The target is a response regulator receiver domain protein (CheY) from Burkholderiaceae.

Target sequence: MRETQQARHTVVYVDDEELARKYFARAAGSDFEVLLADGADEAMTILRREGPRVAILVTDFRMPGRHGGDLLRQVSQEYPHIVRILVTAYADKNALLEAVNSGEVFQILEKPLGVGRVREVLASAATAPVLRPK

Starting minibinder sequence: MRSVRARVRFRGRRYRARVVYREAERVAGLYQTHARARVRGRLRWVQLFLDEDGNAVNAFVIQ

Co-folded model of the target and the binder:
């Protein structure tokens, strides 16, 4: 019998659209544990519970209430170990730039996200030594 | 090989450095790449964002 199950990296995906959340979880596949949040407030609730073990945060940029940029800034301050990725369908370049600067965003992805791209970016983020800088 | 001068953020401080990269991906009106720069005496990996004119608009040490 298998002696151990290899630990998966935990990813929080934040998007206000249910179909987008389901799609991302399916696209990430079995190599990642995906926690889904419908907005910035739910994402922070998850992080207060699970934050020490979360490796990657992926958030949509435009969401009702708090947008992804504000979330990224807060996460960079409170959970600096989490690799932060921003997803956007299009850009107001100035607003996007402000978000990437304030949150020290690791990478930007443009929608639509293909399965291959999702897996490639998650694998890259999960293996980067930056996750454990101390 | 390409390079750009940037203020590279590392542990809450900014350091002027020449950031070296091979290629950058166009995304949402910016360019992004993981690049190299000497910061505090060591060669480090840096996340770099460039504008369309090739100027560095974000740079921070990632390892």
């Amino acid at each position: 019998m298998r002696e151990t199950q290899q630990a998966r990296h935990t990813v929080v995906y934040v998007d206000d659209e249910e179909l987008a959340r389901k799609y991302f979880a399916r696209a990430a596949g079995s190599d990642f544990e995906v926690l889904l949040a419908d907005g910035a407030d739910e994402a922070m609730t998850i992080l207060r519970r699970e934050g020490p073990r979360v490796a990657i945060l992926v958030t949509d940029f435009r969401m009702p209430g708090r947008h992804g940029g504000d979330l990224l800034r807060q996460v960079s301050q409170e959970y600096p170990h989490i690799v932060r990725i921003l997803v956007t369908a299009y850009a107001d370049k100035n607003a996007l730039l402000e978000a990437v600067n304030s949150g020290e965003v690791f990478q930007i992805l443009e929608k639509p996200l293909g399965v291959g791209r999702v897996r490639e970016v998650l694998a890259s983020a999960a293996t980067a030594p930056v996750l454990r800088p101390k | 090989m390409r390079s750009v001068r940037a203020r590279v953020r590392f542990r809450g401080r900014r350091y002027r450095a020449r950031v070296v990269y091979r290629e950058a991906e166009r995304v949402a009106g910016l360019y992004q790449t993981h690049a190299r720069a000497r910061v505090r005496g060591r060669l480090r990996w840096v996340q770099l964002f460039l504008d369309e004119d090739g100027n560095a608009v974000n740079a921070f040490v990632i390892q």

Every structure and outcome here reflects how a prediction model sees the interface, and none is a laboratory measurement.

Trial 1 makes the change Q47V in strand 5 of the binder, where Gln47 lies against target Phe106 and hydrogen bonds to its backbone. The variant ranks better than the starting design and becomes the incumbent, the design on which further changes build. Val47 gives up the hydrogen bond but stays against Phe106, whose ring may suit a compact, nonpolar neighbour with a preference for strands. Elsewhere, target Asn101 gains a hydrogen bond from binder Arg9 and loses that from binder Asn58.

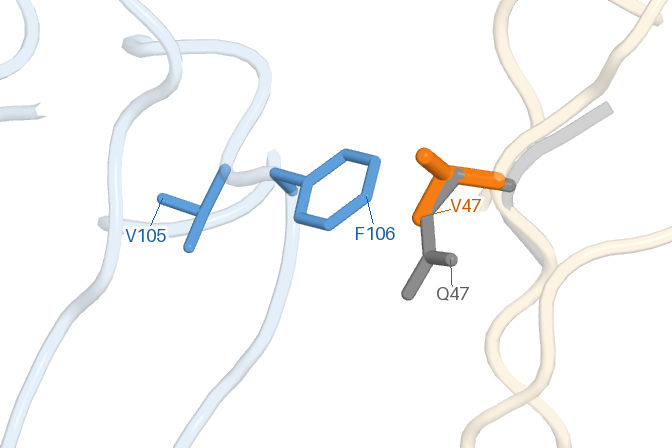
Q47V beside target Val105 and Phe106, with the old side chain in gray, the new one in orange and target residues in blue. Dashes in these pictures mark polar contacts in a single prediction; some don't hold up in repeat predictions, and the text doesn't count them.

Trial 2 introduces E25R in strand 3, replacing a glutamate that forms a salt bridge with target Arg117. Predicted binding is much weaker, and Glu25 stays. Arg25 rests against Arg117, so the likely cause is repulsion where opposite charges previously attracted. Binder Arg9 and Asn58 also lose contacts with target Asn101.

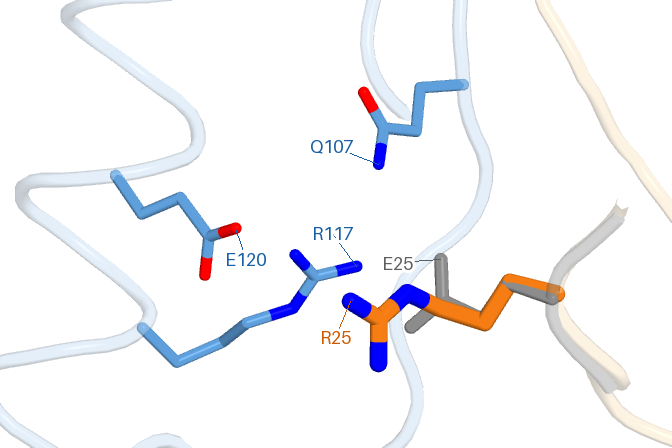
E25R with target Gln107, Arg117 and Glu120.

In trial 3, F60Q replaces a strand 6 ring that lies across target Glu104 and Val105. The design ranks worse than the incumbent. Gln60 hydrogen bonds to the backbone of both residues but packs only against Glu104, and binder Arg9 and Asn58 again lose contacts with target Asn101. The new polar bonds apparently do not make up for the broad surface of the ring.

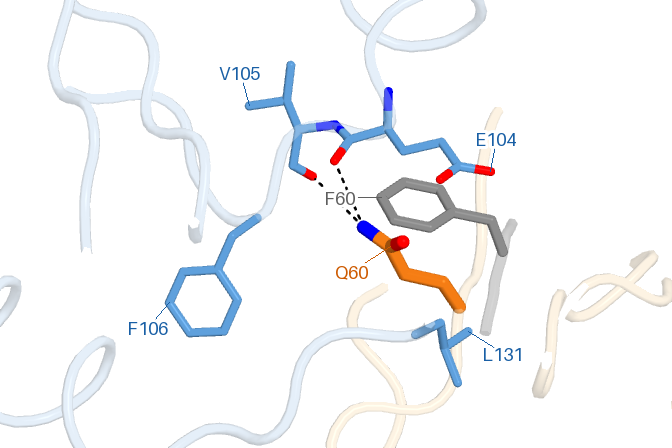
F60Q with target Glu104, Val105, Phe106 and Leu131.

Trial 4 tests N58S, also in strand 6, where the incumbent's Asn58 leans on target Asn101. The modelled interaction gets stronger, and N58S joins Q47V in the incumbent. Ser58 forms a hydrogen bond to Asn101, which suggests that its short side chain places a polar group at a more suitable distance than asparagine does.

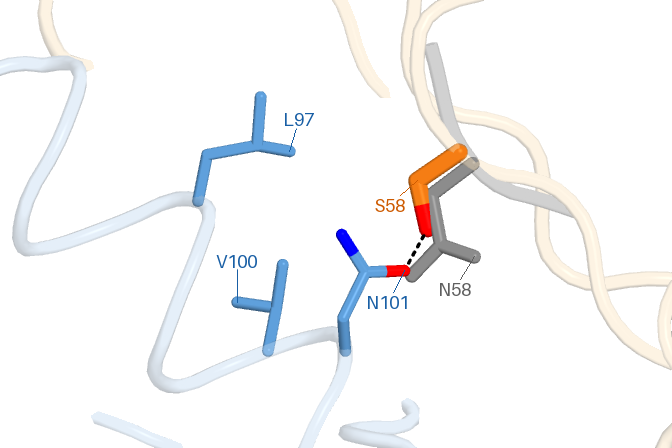
N58S with target Leu97, Val100 and Asn101.

Trial 5 makes H34N in strand 4. Binder His34 both touches target Phe106 and hydrogen bonds to its backbone. Predicted binding is weaker, so the histidine is retained. Asn34 has no persistent contact with the target, probably because it is too short to span the gap. Added packing from binder Val27 to target Leu109, and from binder Phe49 to target Phe106 and Gln107, does not compensate.

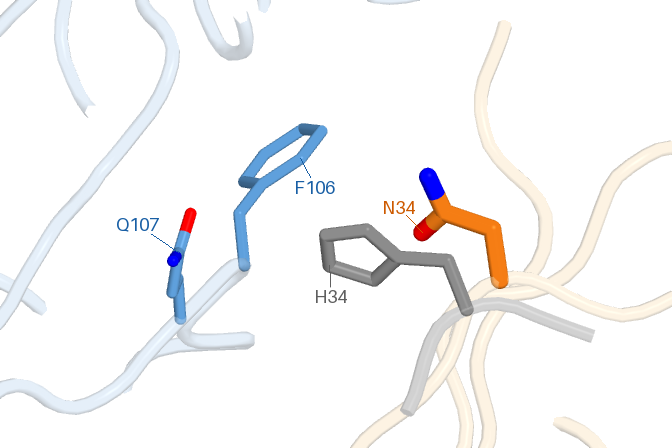
H34N with target Phe106 and Gln107.

Trial 6 places Q63E at the binder's C terminus, where Gln63 only grazes target Val130. The ranking is essentially unchanged, and the incumbent stands. Glu63 grazes the same residue, while binder Ala28 picks up packing against target Glu110. This end of the chain seems too loosely engaged for the added charge to matter.

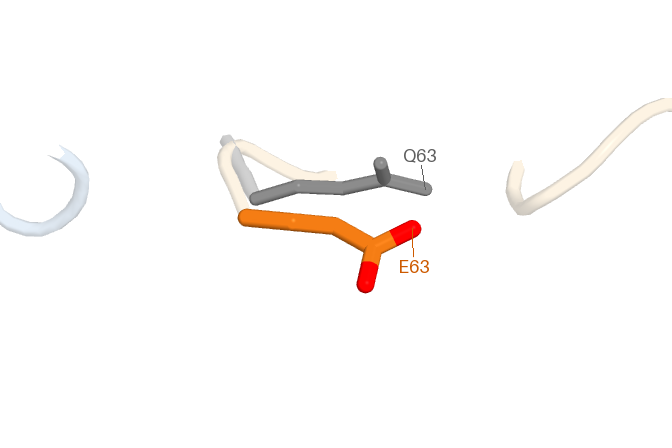
Q63E, with no target residue near enough to be drawn.

In trial 7, V27M replaces a strand 3 valine that sits against target Ile108 and Glu110. The modelled interaction gets weaker, and the change is dropped. Met27 keeps both neighbours and also reaches target Leu109, so the contacts do not explain the result. One possibility is that a flexible methionine supports the strand less well than a β-branched valine.

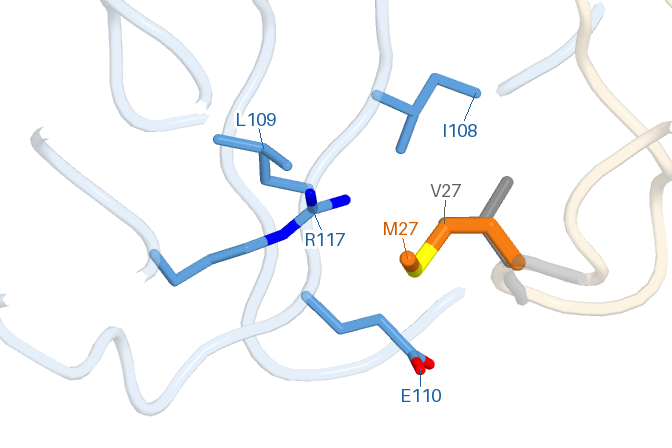
V27M with target Ile108, Leu109, Glu110 and Arg117.

Trial 8 applies V47Q, restoring the starting residue where Val47 rests on target Phe106. It ranks worse, and valine remains. Gln47 touches Phe106 and recovers the hydrogen bond to its backbone, but binder Trp45 loses contact with target Pro129. As in trial 1, the bond may be worth less than the cost of drawing a polar amide out of water.

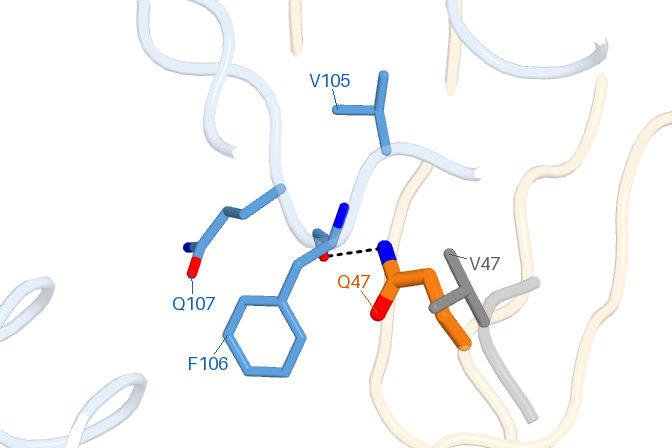
V47Q with target Val105, Phe106 and Gln107.

Trial 9 tests S58Y at the serine that hydrogen bonds to target Asn101. Predicted binding is weaker than for the incumbent. Tyr58 presses against Asn101 without that bond, and binder Gln32 no longer packs against target Gln107. Tyrosine also has a hydroxyl, but presumably carries it too far out, consistent with the earlier preference for serine over asparagine.

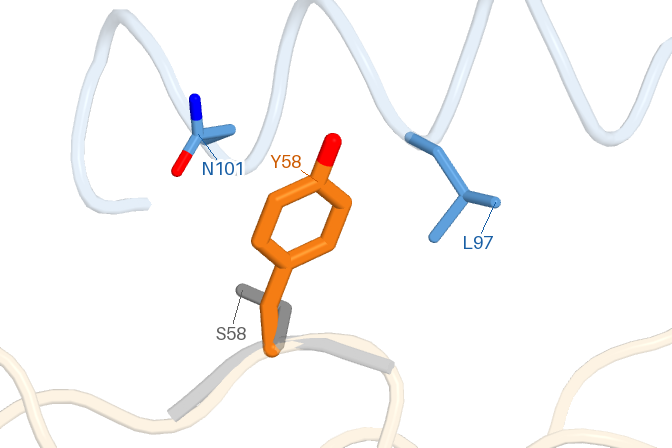
S58Y with target Leu97 and Asn101.

Trial 10 introduces H34R, replacing the histidine that lies against target Phe106 and bonds to its backbone. The variant ranks about level with the incumbent and is not adopted. Arg34 only brushes target Phe106, Gln107 and Ser124. However, binder Ala28, Phe49 and Phe60 gain packing against target Glu110, Gln107 and Phe106, respectively. Those gains, together with a reach that asparagine lacks, may offset the loss of histidine.

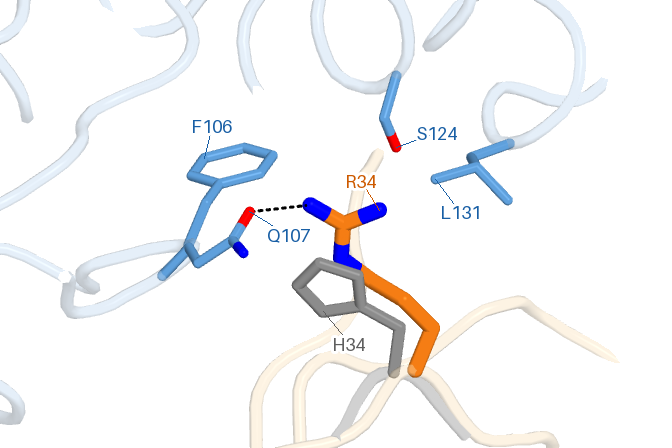
H34R with target Phe106, Gln107, Ser124 and Leu131.

Trial 11 makes Q32A in strand 4. Binder Gln32 runs along target Gln107 and Ile108 and hydrogen bonds to the Ile108 backbone. The modelled interaction gets far weaker, and glutamine is kept. Ala32 makes no lasting contact with the target. Glutamine therefore looks like an anchor, although the trial cannot separate the value of its hydrogen bond from that of its packing.

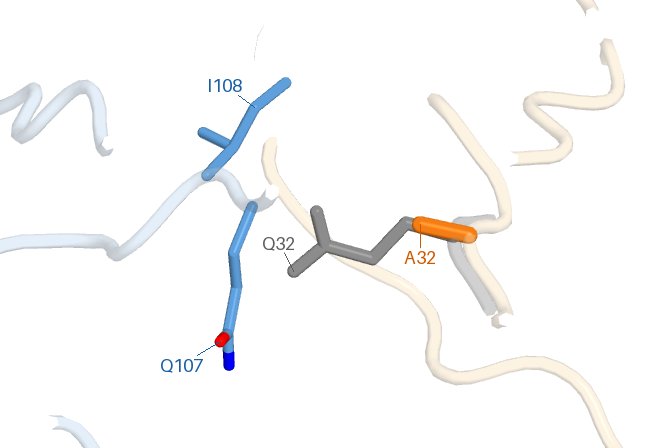
Q32A with target Gln107 and Ile108.

Trial 12 combines H34R+V47Q. In the incumbent, His34 and Val47 both touch target Phe106, and His34 also bonds to its backbone. The pair ranks far worse. Gln47 packs against Phe106 and bonds to its backbone, while Arg34 merely skims target Phe106, Ala128 and Pro129. The drop exceeds that of V47Q alone, suggesting that arginine is less well tolerated once valine no longer supports the same patch.

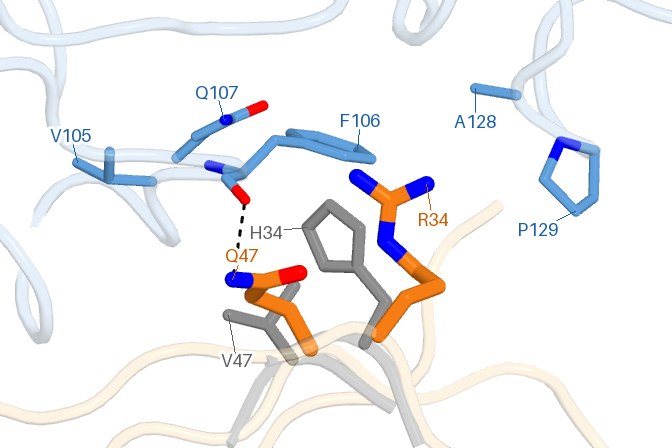
H34R+V47Q with target Val105, Phe106, Gln107, Ala128 and Pro129.

Trial 13 applies E23P+H34Q. Binder Glu23 sits in a loop with no stable target contact, whereas His34 engages target Phe106 through packing and a backbone hydrogen bond. Predicted binding is weaker, and neither change is kept. Pro23 likewise finds no steady partner, and Gln34 only grazes target Phe106 and Pro129. Losing the histidine's contacts is a plausible cause, but an effect of proline on the loop cannot be excluded.

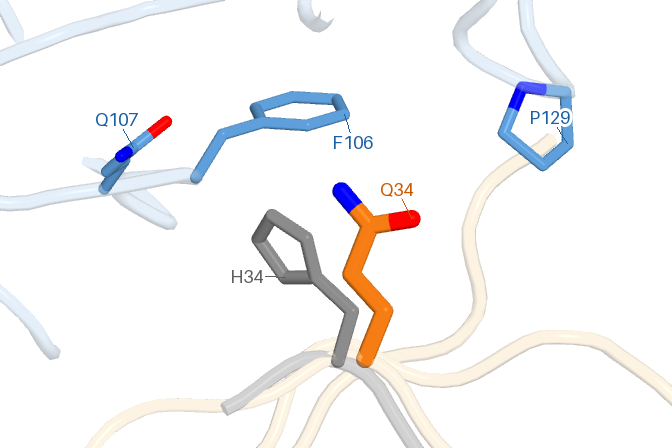
The H34Q change with target Phe106, Gln107 and Pro129.

In trial 14, H34R+F60L replaces both the histidine at target Phe106 and the phenylalanine covering target Glu104 and Val105. This design ranks worse than the incumbent. Arg34 barely reaches target Ser124, and Leu60 keeps Glu104 but loses Val105. Because H34R alone is roughly neutral and F60Q also loses packing on Val105, suspicion falls on removal of the phenyl ring, though F60L is not tested by itself.

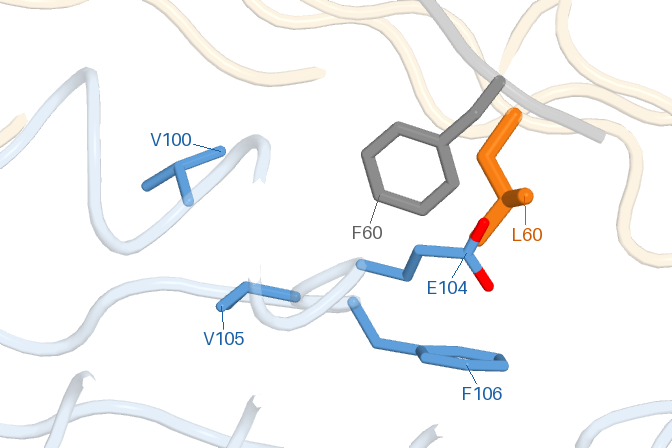
The F60L change with target Val100, Glu104, Val105 and Phe106.

Trial 15 tests H34Q+V47Q, again replacing the histidine and valine that meet target Phe106. Predicted binding is far weaker, and the incumbent holds. Gln47 touches Phe106 and bonds to its backbone, but Gln34 makes only glancing contact with target Pro129, and binder Gln32 loses its packing against target Ile108. As in trial 12, changing both positions seems to loosen the binder's hold on this stretch of the target.

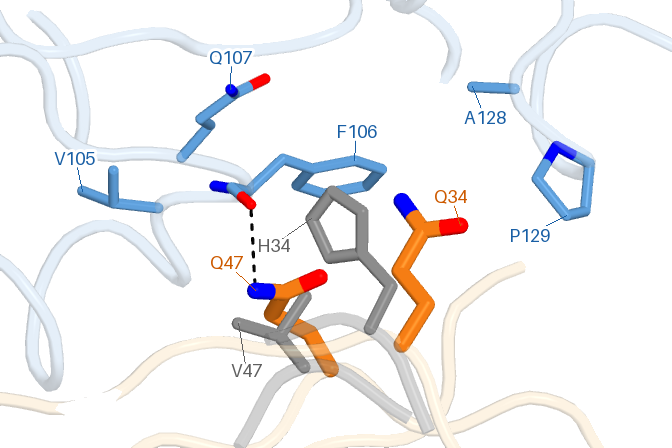
H34Q+V47Q with target Val105, Phe106, Gln107, Ala128 and Pro129.

Trial 16 introduces A28L+F49Y. Binder Ala28, in a loop, hydrogen bonds through its backbone to target Glu110, and binder Phe49, in strand 5, rests on target Val100 and Ile108. The modelled interaction gets stronger, and both changes enter the incumbent. Leu28 trades the backbone bond for packing against target Leu96 and Glu110. Tyr49 keeps the ring's contacts and adds a hydrogen bond to the backbone of target Val105. Binder Leu30 now also reaches Leu96, while binder Val27 leaves Glu110. Greater nonpolar burial and the added hydroxyl could each help, and the trial does not distinguish them.

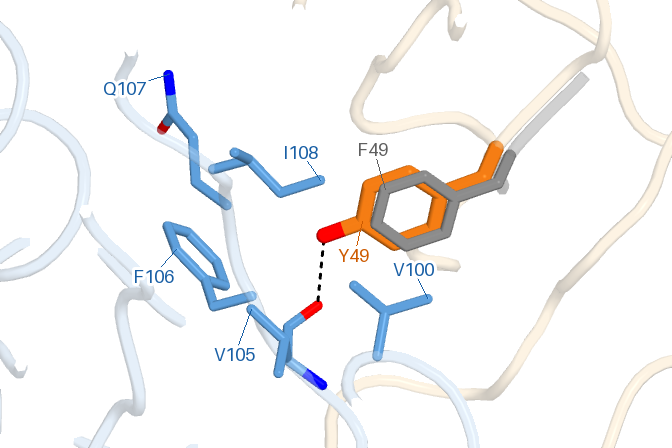
The F49Y change with target Val100, Val105, Phe106, Gln107 and Ile108.

Trial 17 applies L28G+H34R, replacing the leucine against target Leu96 and Glu110 and the histidine bonded to target Phe106. The variant ranks worse and is set aside. Gly28 regains the backbone hydrogen bond to Glu110, and binder Val27 touches that residue again, but the leucine's packing is gone. Arg34 lies against Phe106 without a hydrogen bond. Reduced cover of Leu96 and a more flexible loop are plausible reasons, although H34R may also contribute in this setting.

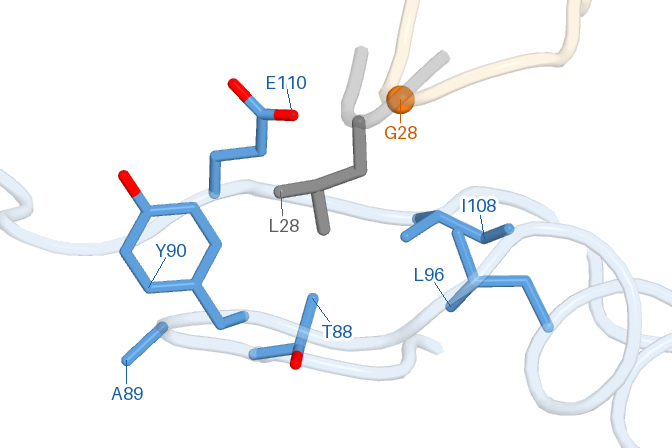
The L28G change with target residues including Leu96, Ile108 and Glu110.

The best design overall is that of trial 16, which carries A28L+Q47V+F49Y+N58S. It ranks far better than the starting design, and its interface is predicted with confidence.

Final minibinder sequence: MRSVRARVRFRGRRYRARVVYREAERVLGLYQTHARARVRGRLRWVVLYLDEDGNAVSAFVIQ

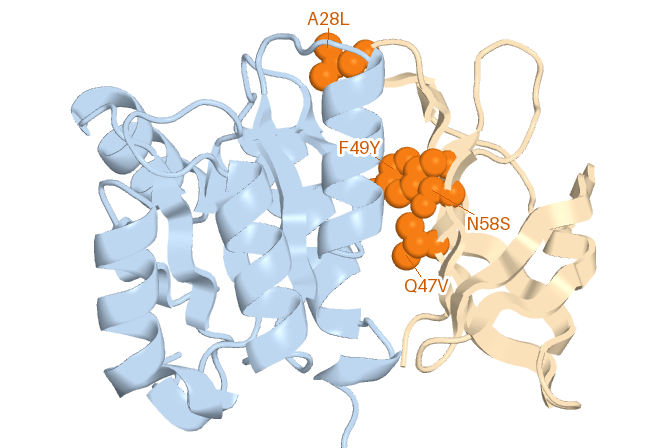
The whole final complex, with the target in pale blue, the binder in pale orange and side chains that differ from the start as orange spheres.

The predictions favor a binder that covers the target segment from Glu104 to Glu110 and the neighbouring helical surface around Leu96, Val100 and Asn101. The clearest preferences are for binder Gln32, whose amide reaches the backbone of target Ile108, and for the negative charge of binder Glu25 opposite target Arg117. Target Phe106 is best served by a compact, nonpolar valine at binder position 47 together with histidine at 34. Arginine at 34 is tolerated as a single change but brings no gain.

Elsewhere on the binder, the predictions favor valine at 27 against target Ile108, a small hydrogen-bonding serine at 58 facing target Asn101, and an aromatic ring at 60 across target Glu104 and Val105. Binder Leu28 and Tyr49 are favored as a pair, adding nonpolar contact with target Leu96 and a hydrogen bond to the target backbone.

They disfavor a positive charge at binder position 25, methionine at 27, truncation at 32, asparagine and probably glutamine at 34, a bulky residue at 58 and loss of the ring at 60. Glutamine at 47 is also best avoided, especially when His34 is replaced too. At positions 47 and 60, the nonpolar side chain gives stronger predicted binding than glutamine, even though glutamine adds hydrogen bonds to the target backbone.